Student: How does a binder grip a site where charged helix side chains, comfortable in water, surround a few greasy ones and a short loop? That is the problem with this putative Se/S carrier protein-like domain-containing protein from the Terrabacteria group.

The target sequence is MLRKKKPAFIIAFDATTQAMATDKLCAKNGLPGRLIPVPREITAGCGFAWKSAPEDKTILIEALTKEGIEWASTHILEI

The starting nanobody is DVQLVESGGGLVQPGGSLRLSCAASESIFSGNAMAWYRQGPGEQRELVAVITIGDIPIYADSVKGRFTISRDNAKNMVYLLMSNLRPEDTAVYYCNRYRRGPWGQGTQVTVSS

This is the structural model for those sequences.
Amino acid sequence: MLRKKKPAFIIAFDATTQAMATDKLCAKNGLPGRLIPVPREITAGCGFAWKSAPEDKTILIEALTKEGIEWASTHILEI
Amino acid sequence: DVQLVESGGGLVQPGGSLRLSCAASESIFSGNAMAWYRQGPGEQRELVAVITIGDIPIYADSVKGRFTISRDNAKNMVYLLMSNLRPEDTAVYYCNRYRRGPWGQGTQVTVSS
Repeated sequence: MLRKKKPAFIIAFDATTQAMATDKLCAKNGLPGRLIPVPREITAGCGFAWKSAPEDKTILIEALTKEGIEWASTHILEI
Repeated sequence: DVQLVESGGGLVQPGGSLRLSCAASESIFSGNAMAWYRQGPGEQRELVAVITIGDIPIYADSVKGRFTISRDNAKNMVYLLMSNLRPEDTAVYYCNRYRRGPWGQGTQVTVSS
């Protein structure tokens, strides 16, 4: 059964190491979101993206920045 | 009964400093990122700072370089050291875990000449 789509904050990566580092950082720190297969709308070097709620953009981007984790792009998508 | 108690607010002059404290119950504090929010007159409540489980401090752009968030896991306490205060920092300040209610009464900070 199809679930109702809603806005999500998406971080796309250039490399798998960036996605894995993000997953590890978030687990260690209790930060929101999870890895998903990268949505078709997004061109990215890594087949996984980070998905969370739109209101989580600030906490996620600041955390990745402080930890030196780079990313390719960010998006708000309905998925 | 009381799950969150914010304190330390008051009236200060521009450029002044205050240190806010938050006593949280174990159920709110343990295993959670903790945050300070504020709500100015006629405004929506906004995120000010977060301190993660791993002690990573994260700040809204409007307070970077002026505010410092910290946590004491042994005492279930969260603090917000506010420096170089401006009139626009006037608000009721609330403590909670990130993105969850319910809310305490808050502590009033007023920055005025």

Tutor: It has to replace the water it displaces with suitable partners. All structures and effects here are computed, not measured. Numbering runs sequentially along each chain, without an antibody scheme. Each round substitutes binder residues in the best design so far and is compared with it.

Student: What is the verdict on I53L in CDR2: tighter, looser or the same?

Tutor: Predicted tighter, so it is kept. Isoleucine packs against target N29. Leucine also reaches target K28, and its backbone hydrogen-bonds to that of N29. Branching farther from the backbone may let the loop settle closer.

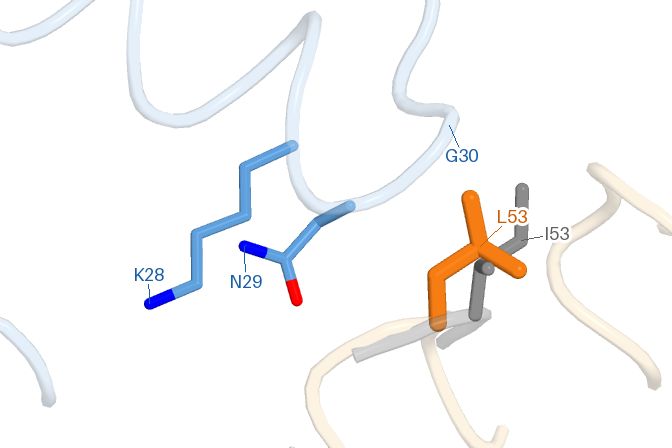
I53L beside target K28, N29 and G30, with the old side chain gray, the new one orange and target residues blue. In every panel, a dashed line is a polar contact in that particular model; only those that persist from model to model count as bonds in the text.

Student: Does binding get better or worse with Y98W in CDR3?

Tutor: Much worse, most likely. Tyrosine lies against target P32, D56 and I59 and hydrogen-bonds to D56. With tryptophan, no reliable complex emerges. It is bulkier and lacks the hydroxyl, and either difference could matter.

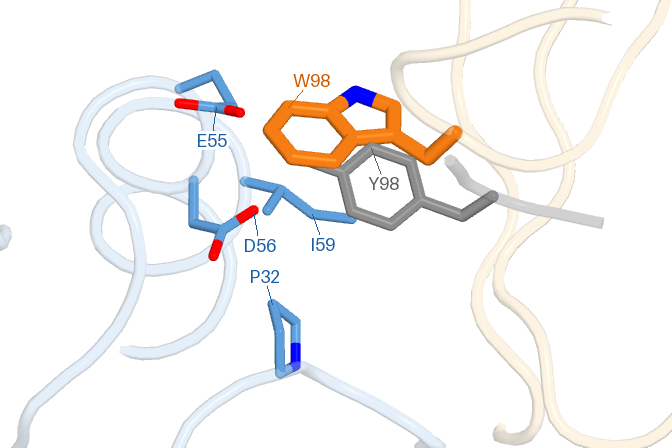
Y98W with target P32, E55, D56 and I59.

Student: Is I56V likely to gain or lose affinity?

Tutor: Likely to lose it. This CDR2 isoleucine rests on target K66 and E67, whereas valine only grazes N29 and K66. Charged side chains have hydrocarbon stems to pack against, and valine seems too short to cover them.

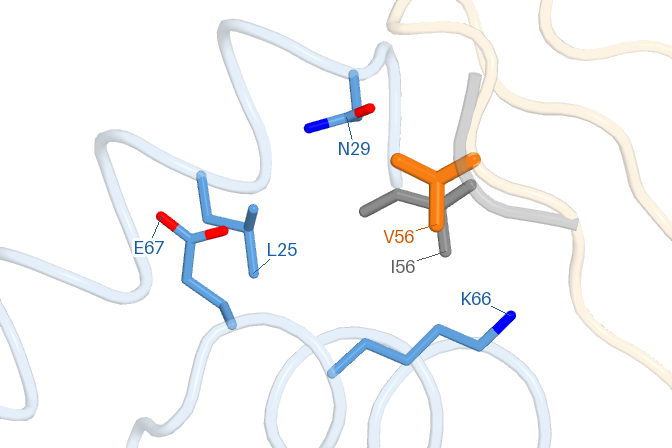
I56V with target L25, N29, K66 and E67.

Student: Would D55Q+I56F+Y98W strengthen binding?

Tutor: No, it is predicted to weaken greatly. Binder D55 hardly meets the target, but I56 and Y98 both pack against it, and the variant has no dependable placement. Y98W alone has the same result, so we learn little about the other two.

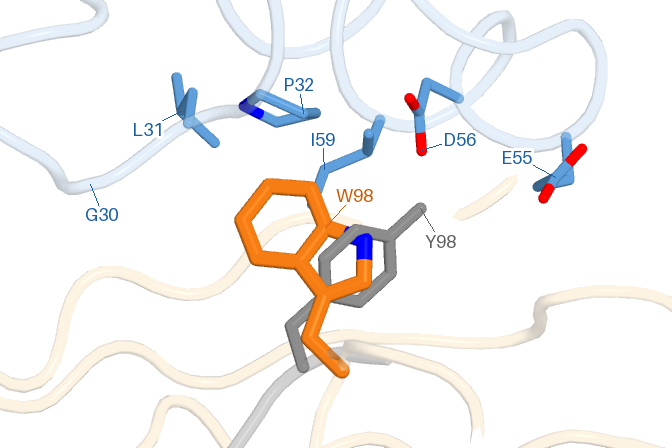
Y98W from this triple variant, with target G30, L31, P32, E55, D56 and I59.

Student: I need something at least as good as the best design so far. Does P57W clear that bar?

Tutor: No, it is predicted to fall short. This CDR2 position keeps its backbone hydrogen bond to target K66, but the large ring adds no contact. Binder I56 trades target E67 for A63, L53 loses its backbone bond, and framework K64 loses its salt bridge to target E62. The loop probably shifts.

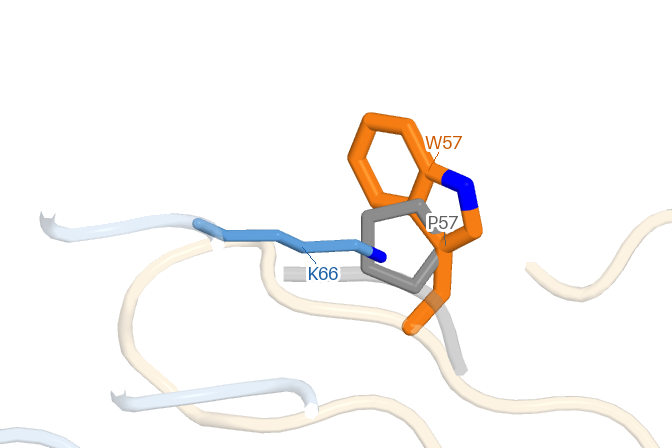
P57W beside target K66.

Student: Is D55Y+Y98N+R99Y harmful or helpful?

Tutor: Very harmful, by prediction. Besides changing peripheral D55, it removes the Y98 ring and the salt bridges from binder R99 to target E55 and D56. No credible pose remains. Stripping CDR3 of its partners for those acids is a plausible cause, though no substitution is isolated.

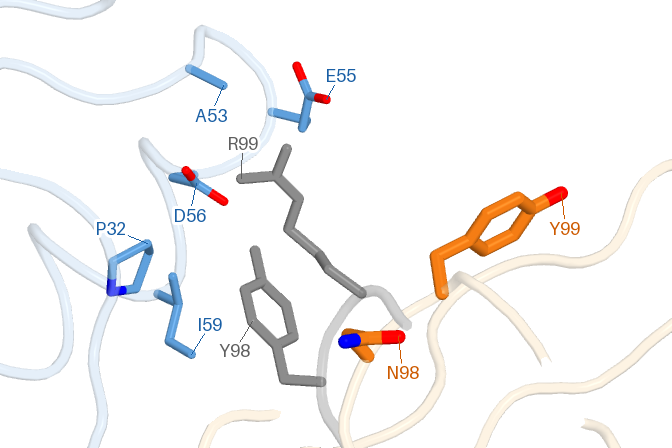
R99Y and Y98N laid onto the earlier design's pose, with target P32, A53, E55, D56 and I59.

Student: Tighter, looser or the same with T52Y?

Tutor: Far looser, as modelled. This CDR2 threonine both packs against target N29 and hydrogen-bonds to it. Tyrosine leaves the docking uncertain. It also has a hydroxyl, but on a long ring that probably cannot fit here.

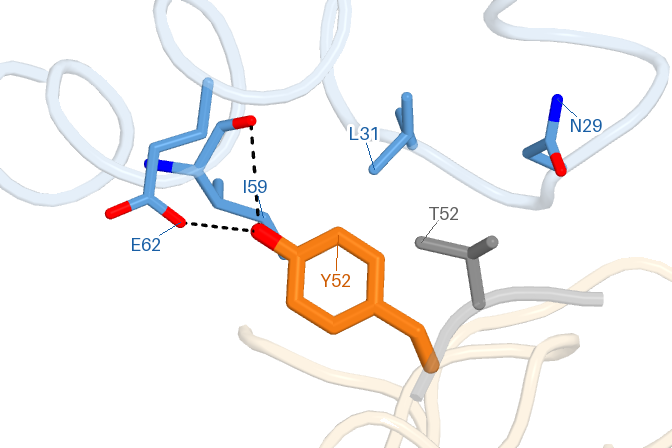
T52Y with target N29, L31, I59 and E62.

Student: Can you tell me whether the hold on the target worsens or improves with A33I+T52P+Y98K?

Tutor: Most likely it gets far worse. Binder A33, in CDR1, only brushes target N29 and G30, but the other two substitutions remove side chains that hydrogen-bond to target N29 and D56. With no trustworthy pose, blame cannot be divided.

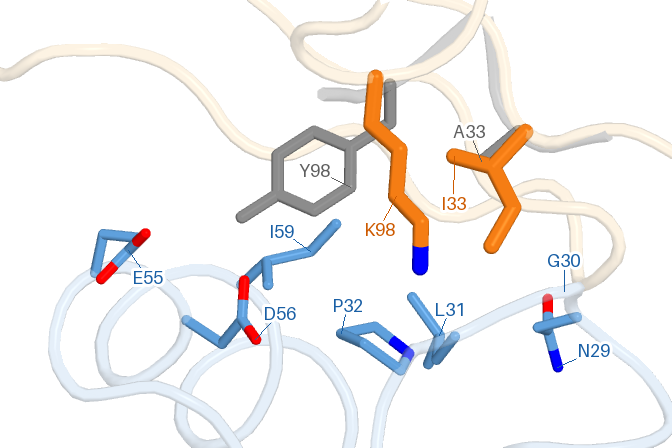
Y98K and A33I laid onto the earlier design's pose, with target N29, G30, L31, P32, E55, D56 and I59.

Student: Should A33M gain or lose affinity?

Tutor: It is expected to gain a great deal, and it carries forward. Where alanine hardly makes contact, methionine packs against target G30, L31 and I59. Its long, flexible chain seems to fill a greasy gap between loop and helix. Binder L53 also gains target G30 and I56 gains N29, although Y98 loses P32 and R99 packs less against D56.

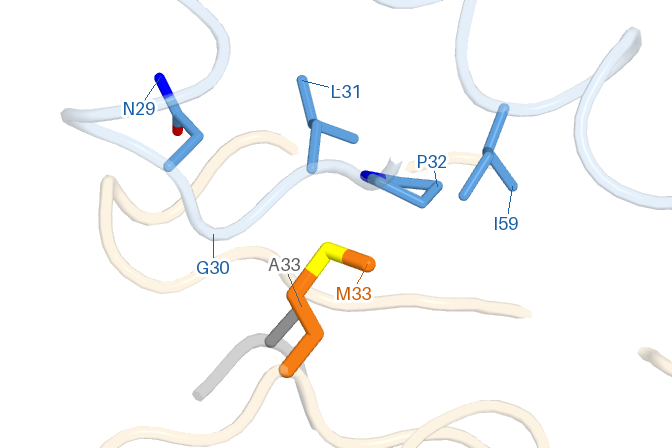
A33M with target N29, G30, L31, P32 and I59.

Student: If the binder carried L53F, would it bind more strongly?

Tutor: No, the prediction is weaker binding. Phenylalanine keeps the backbone bond and packing with target N29 but loses G30. A flat ring may follow this turn less well than leucine.

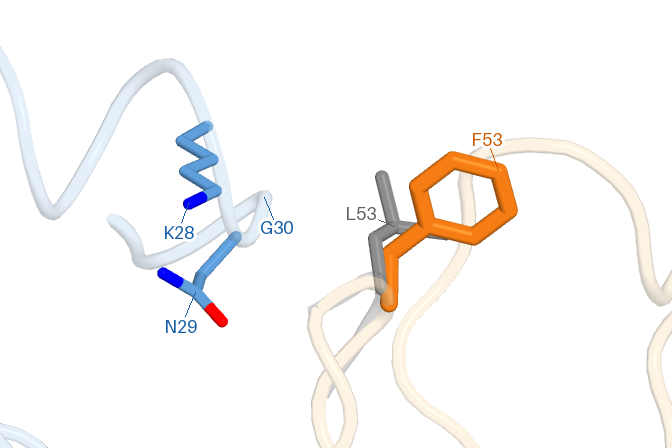
L53F with target K28, N29 and G30.

Student: Does M33A+G54L+P57T at least match the best design so far?

Tutor: No, it falls far short in the prediction. Leucine adds packing on target K28 and N29, and threonine adds a hydrogen bond to target K66, but alanine gives up methionine's hold on target G30, L31 and I59. Given the earlier effect of A33M, that loss probably dominates.

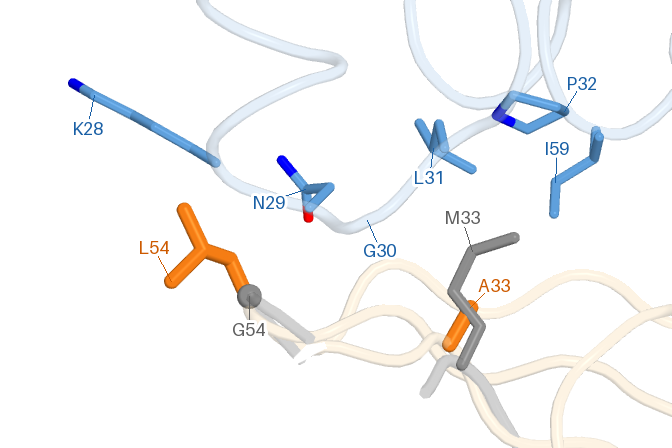
M33A and G54L with target K28, N29, G30, L31, P32 and I59.

Student: Would G54E+D55R+P57D harm or help?

Tutor: It is predicted to help, and all three are kept. Glutamate retains glycine's backbone bond to target N29 and adds packing on K28 and N29. Aspartate retains proline's backbone bond to target K66 and adds a salt bridge with it. Arginine, like the residue it replaces, only skims N29. Acids beside lysines make chemical sense, but the credit belongs to the set.

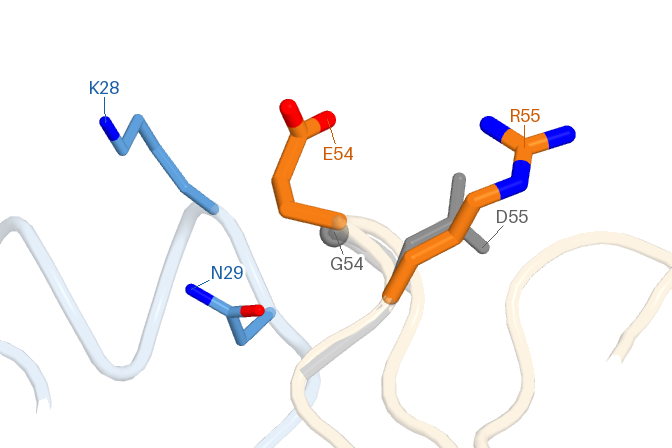
G54E and D55R with target K28 and N29.

Student: What is the verdict on R55Q?

Tutor: About the same predicted binding, so R55 stays. Both side chains scarcely reach target N29, suggesting that the positive charge contributes little to the preceding gain.

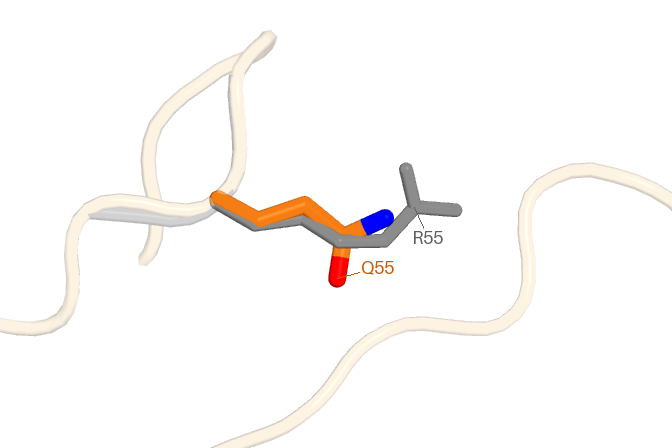
R55Q, with no target residue near enough to be drawn.

Student: Better or worse with M33L+I56L+D57A?

Tutor: Much worse, most likely. L33 keeps only target G30, L56 exchanges target E67 for A63 and K66, and A57 cannot form the salt bridge. Binder L53 and E54 also lose their backbone bonds to target N29. Any of these could contribute.

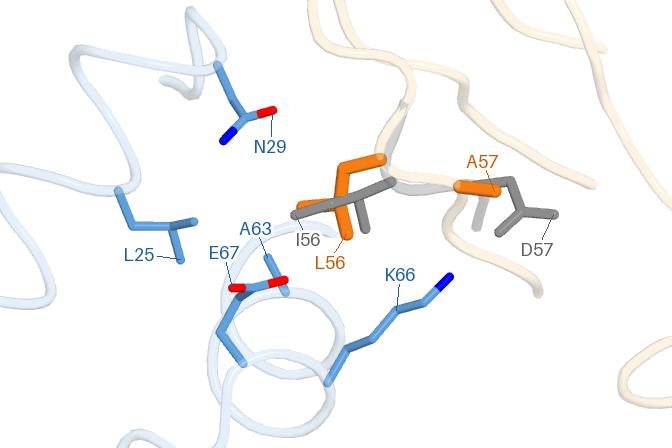
I56L and D57A with target L25, N29, A63, K66 and E67.

Student: Is affinity likely to rise or fall with L53G+I58L+Y98L?

Tutor: Likely to fall sharply. The original residues cover target N29 and G30, I59 and E62, and D56 and I59, respectively. With all three altered, no convincing complex forms, so their separate costs are unknown.

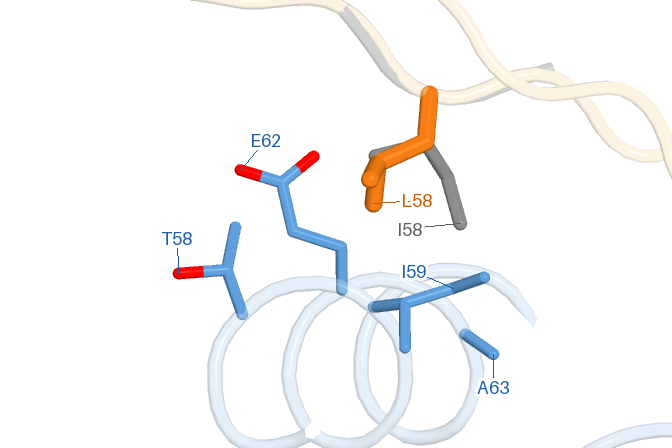
I58L laid onto the earlier design's pose, with target T58, I59, E62 and A63.

Student: Would L53F strengthen binding now that the binder has E54, R55 and D57?

Tutor: No, it is predicted to weaken it greatly this time. Phenylalanine again holds target N29 and loses G30. The contacts do not explain the larger penalty.

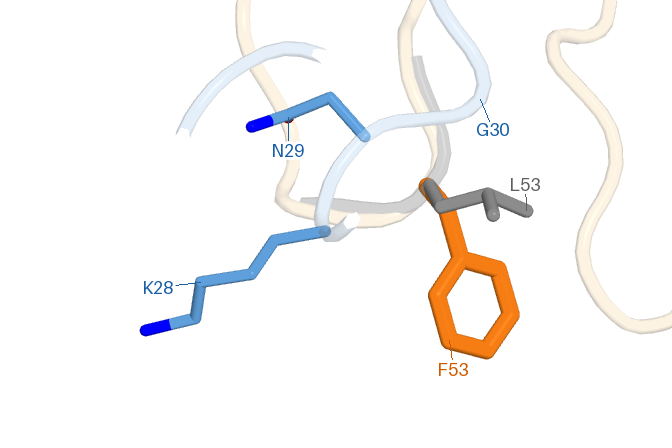
L53F in this later design, with target K28, N29 and G30.

Student: Is I56Q at least as good as the best design so far?

Tutor: No, it is computed to be far poorer. Isoleucine packs against target N29 and E67, while glutamine merely grazes N29 and K66, and binder T52 loses target L31. Despite the polar neighbours, this position seems to need a well-fitted nonpolar shape.

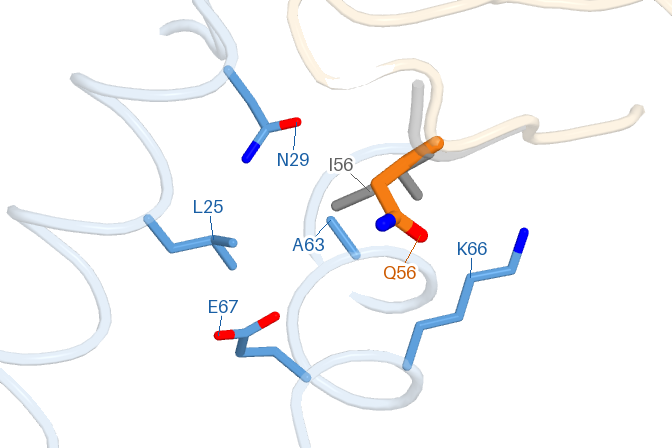
I56Q with target L25, N29, A63, K66 and E67.

Student: Is I58Q harmful or helpful?

Tutor: Very harmful, according to the prediction. Glutamine still packs on target I59 and E62 and adds a hydrogen bond to the I59 backbone. However, binder I56 slips from target N29 and E67 onto K66, and binder K64 loses its salt bridge. One new bond apparently cannot repay those losses and the cost of burying an amide.

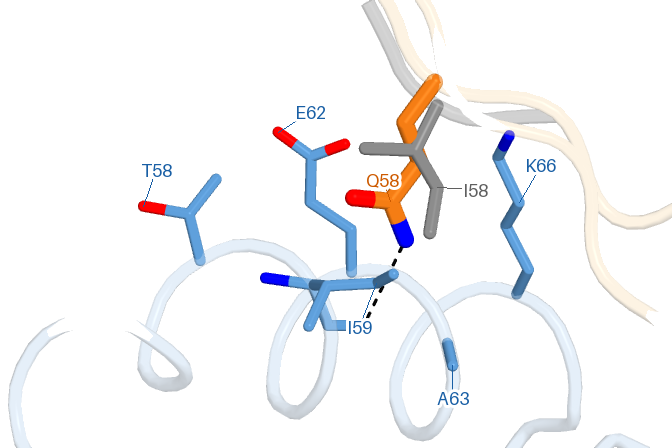
I58Q with target T58, I59, E62, A63 and K66.

Student: Which design is best overall?

Tutor: The one with A33M+I53L+G54E+D55R+P57D. It has a confidently modelled interface and is predicted to bind far better than the start.

Its sequence is DVQLVESGGGLVQPGGSLRLSCAASESIFSGNMMAWYRQGPGEQRELVAVITLERIDIYADSVKGRFTISRDNAKNMVYLLMSNLRPEDTAVYYCNRYRRGPWGQGTQVTVSS

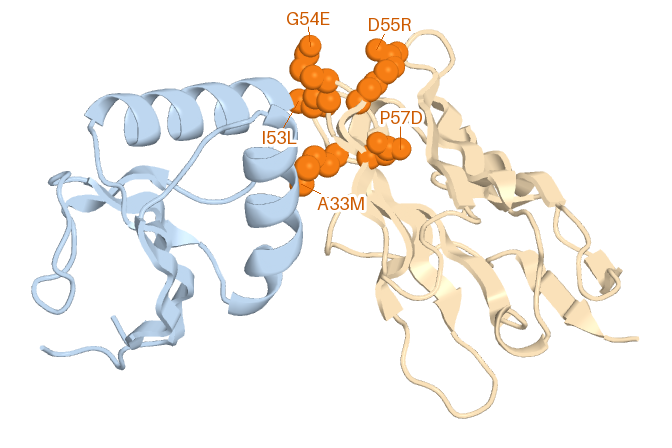
The final complex, with the target pale blue, the binder pale orange and side chains that differ from the start as orange spheres.

Student: So what does this target want?

Tutor: The predictions favor nonpolar cover for target L31 and I59, with a long, flexible methionine at binder position 33, supported by V50, I58 and Y98. Around target N29, they favor small, hydrogen-bonding T52, leucine at 53, isoleucine at 56, and backbone bonds from 53 and 54.

At the charged edges, the favored design pairs binder Y98 and R99 with target D56, and binder K64 with target E62. Binder E54 and D57 sit by target K28 and K66, though their benefit is seen only in combination. Position 55 accepts arginine or glutamine.

The predictions argue against large rings at 52, 53 and 57, tryptophan at 98, shrinking 33 or 56, and glutamine at 56 or 58, even where it offers a new hydrogen bond.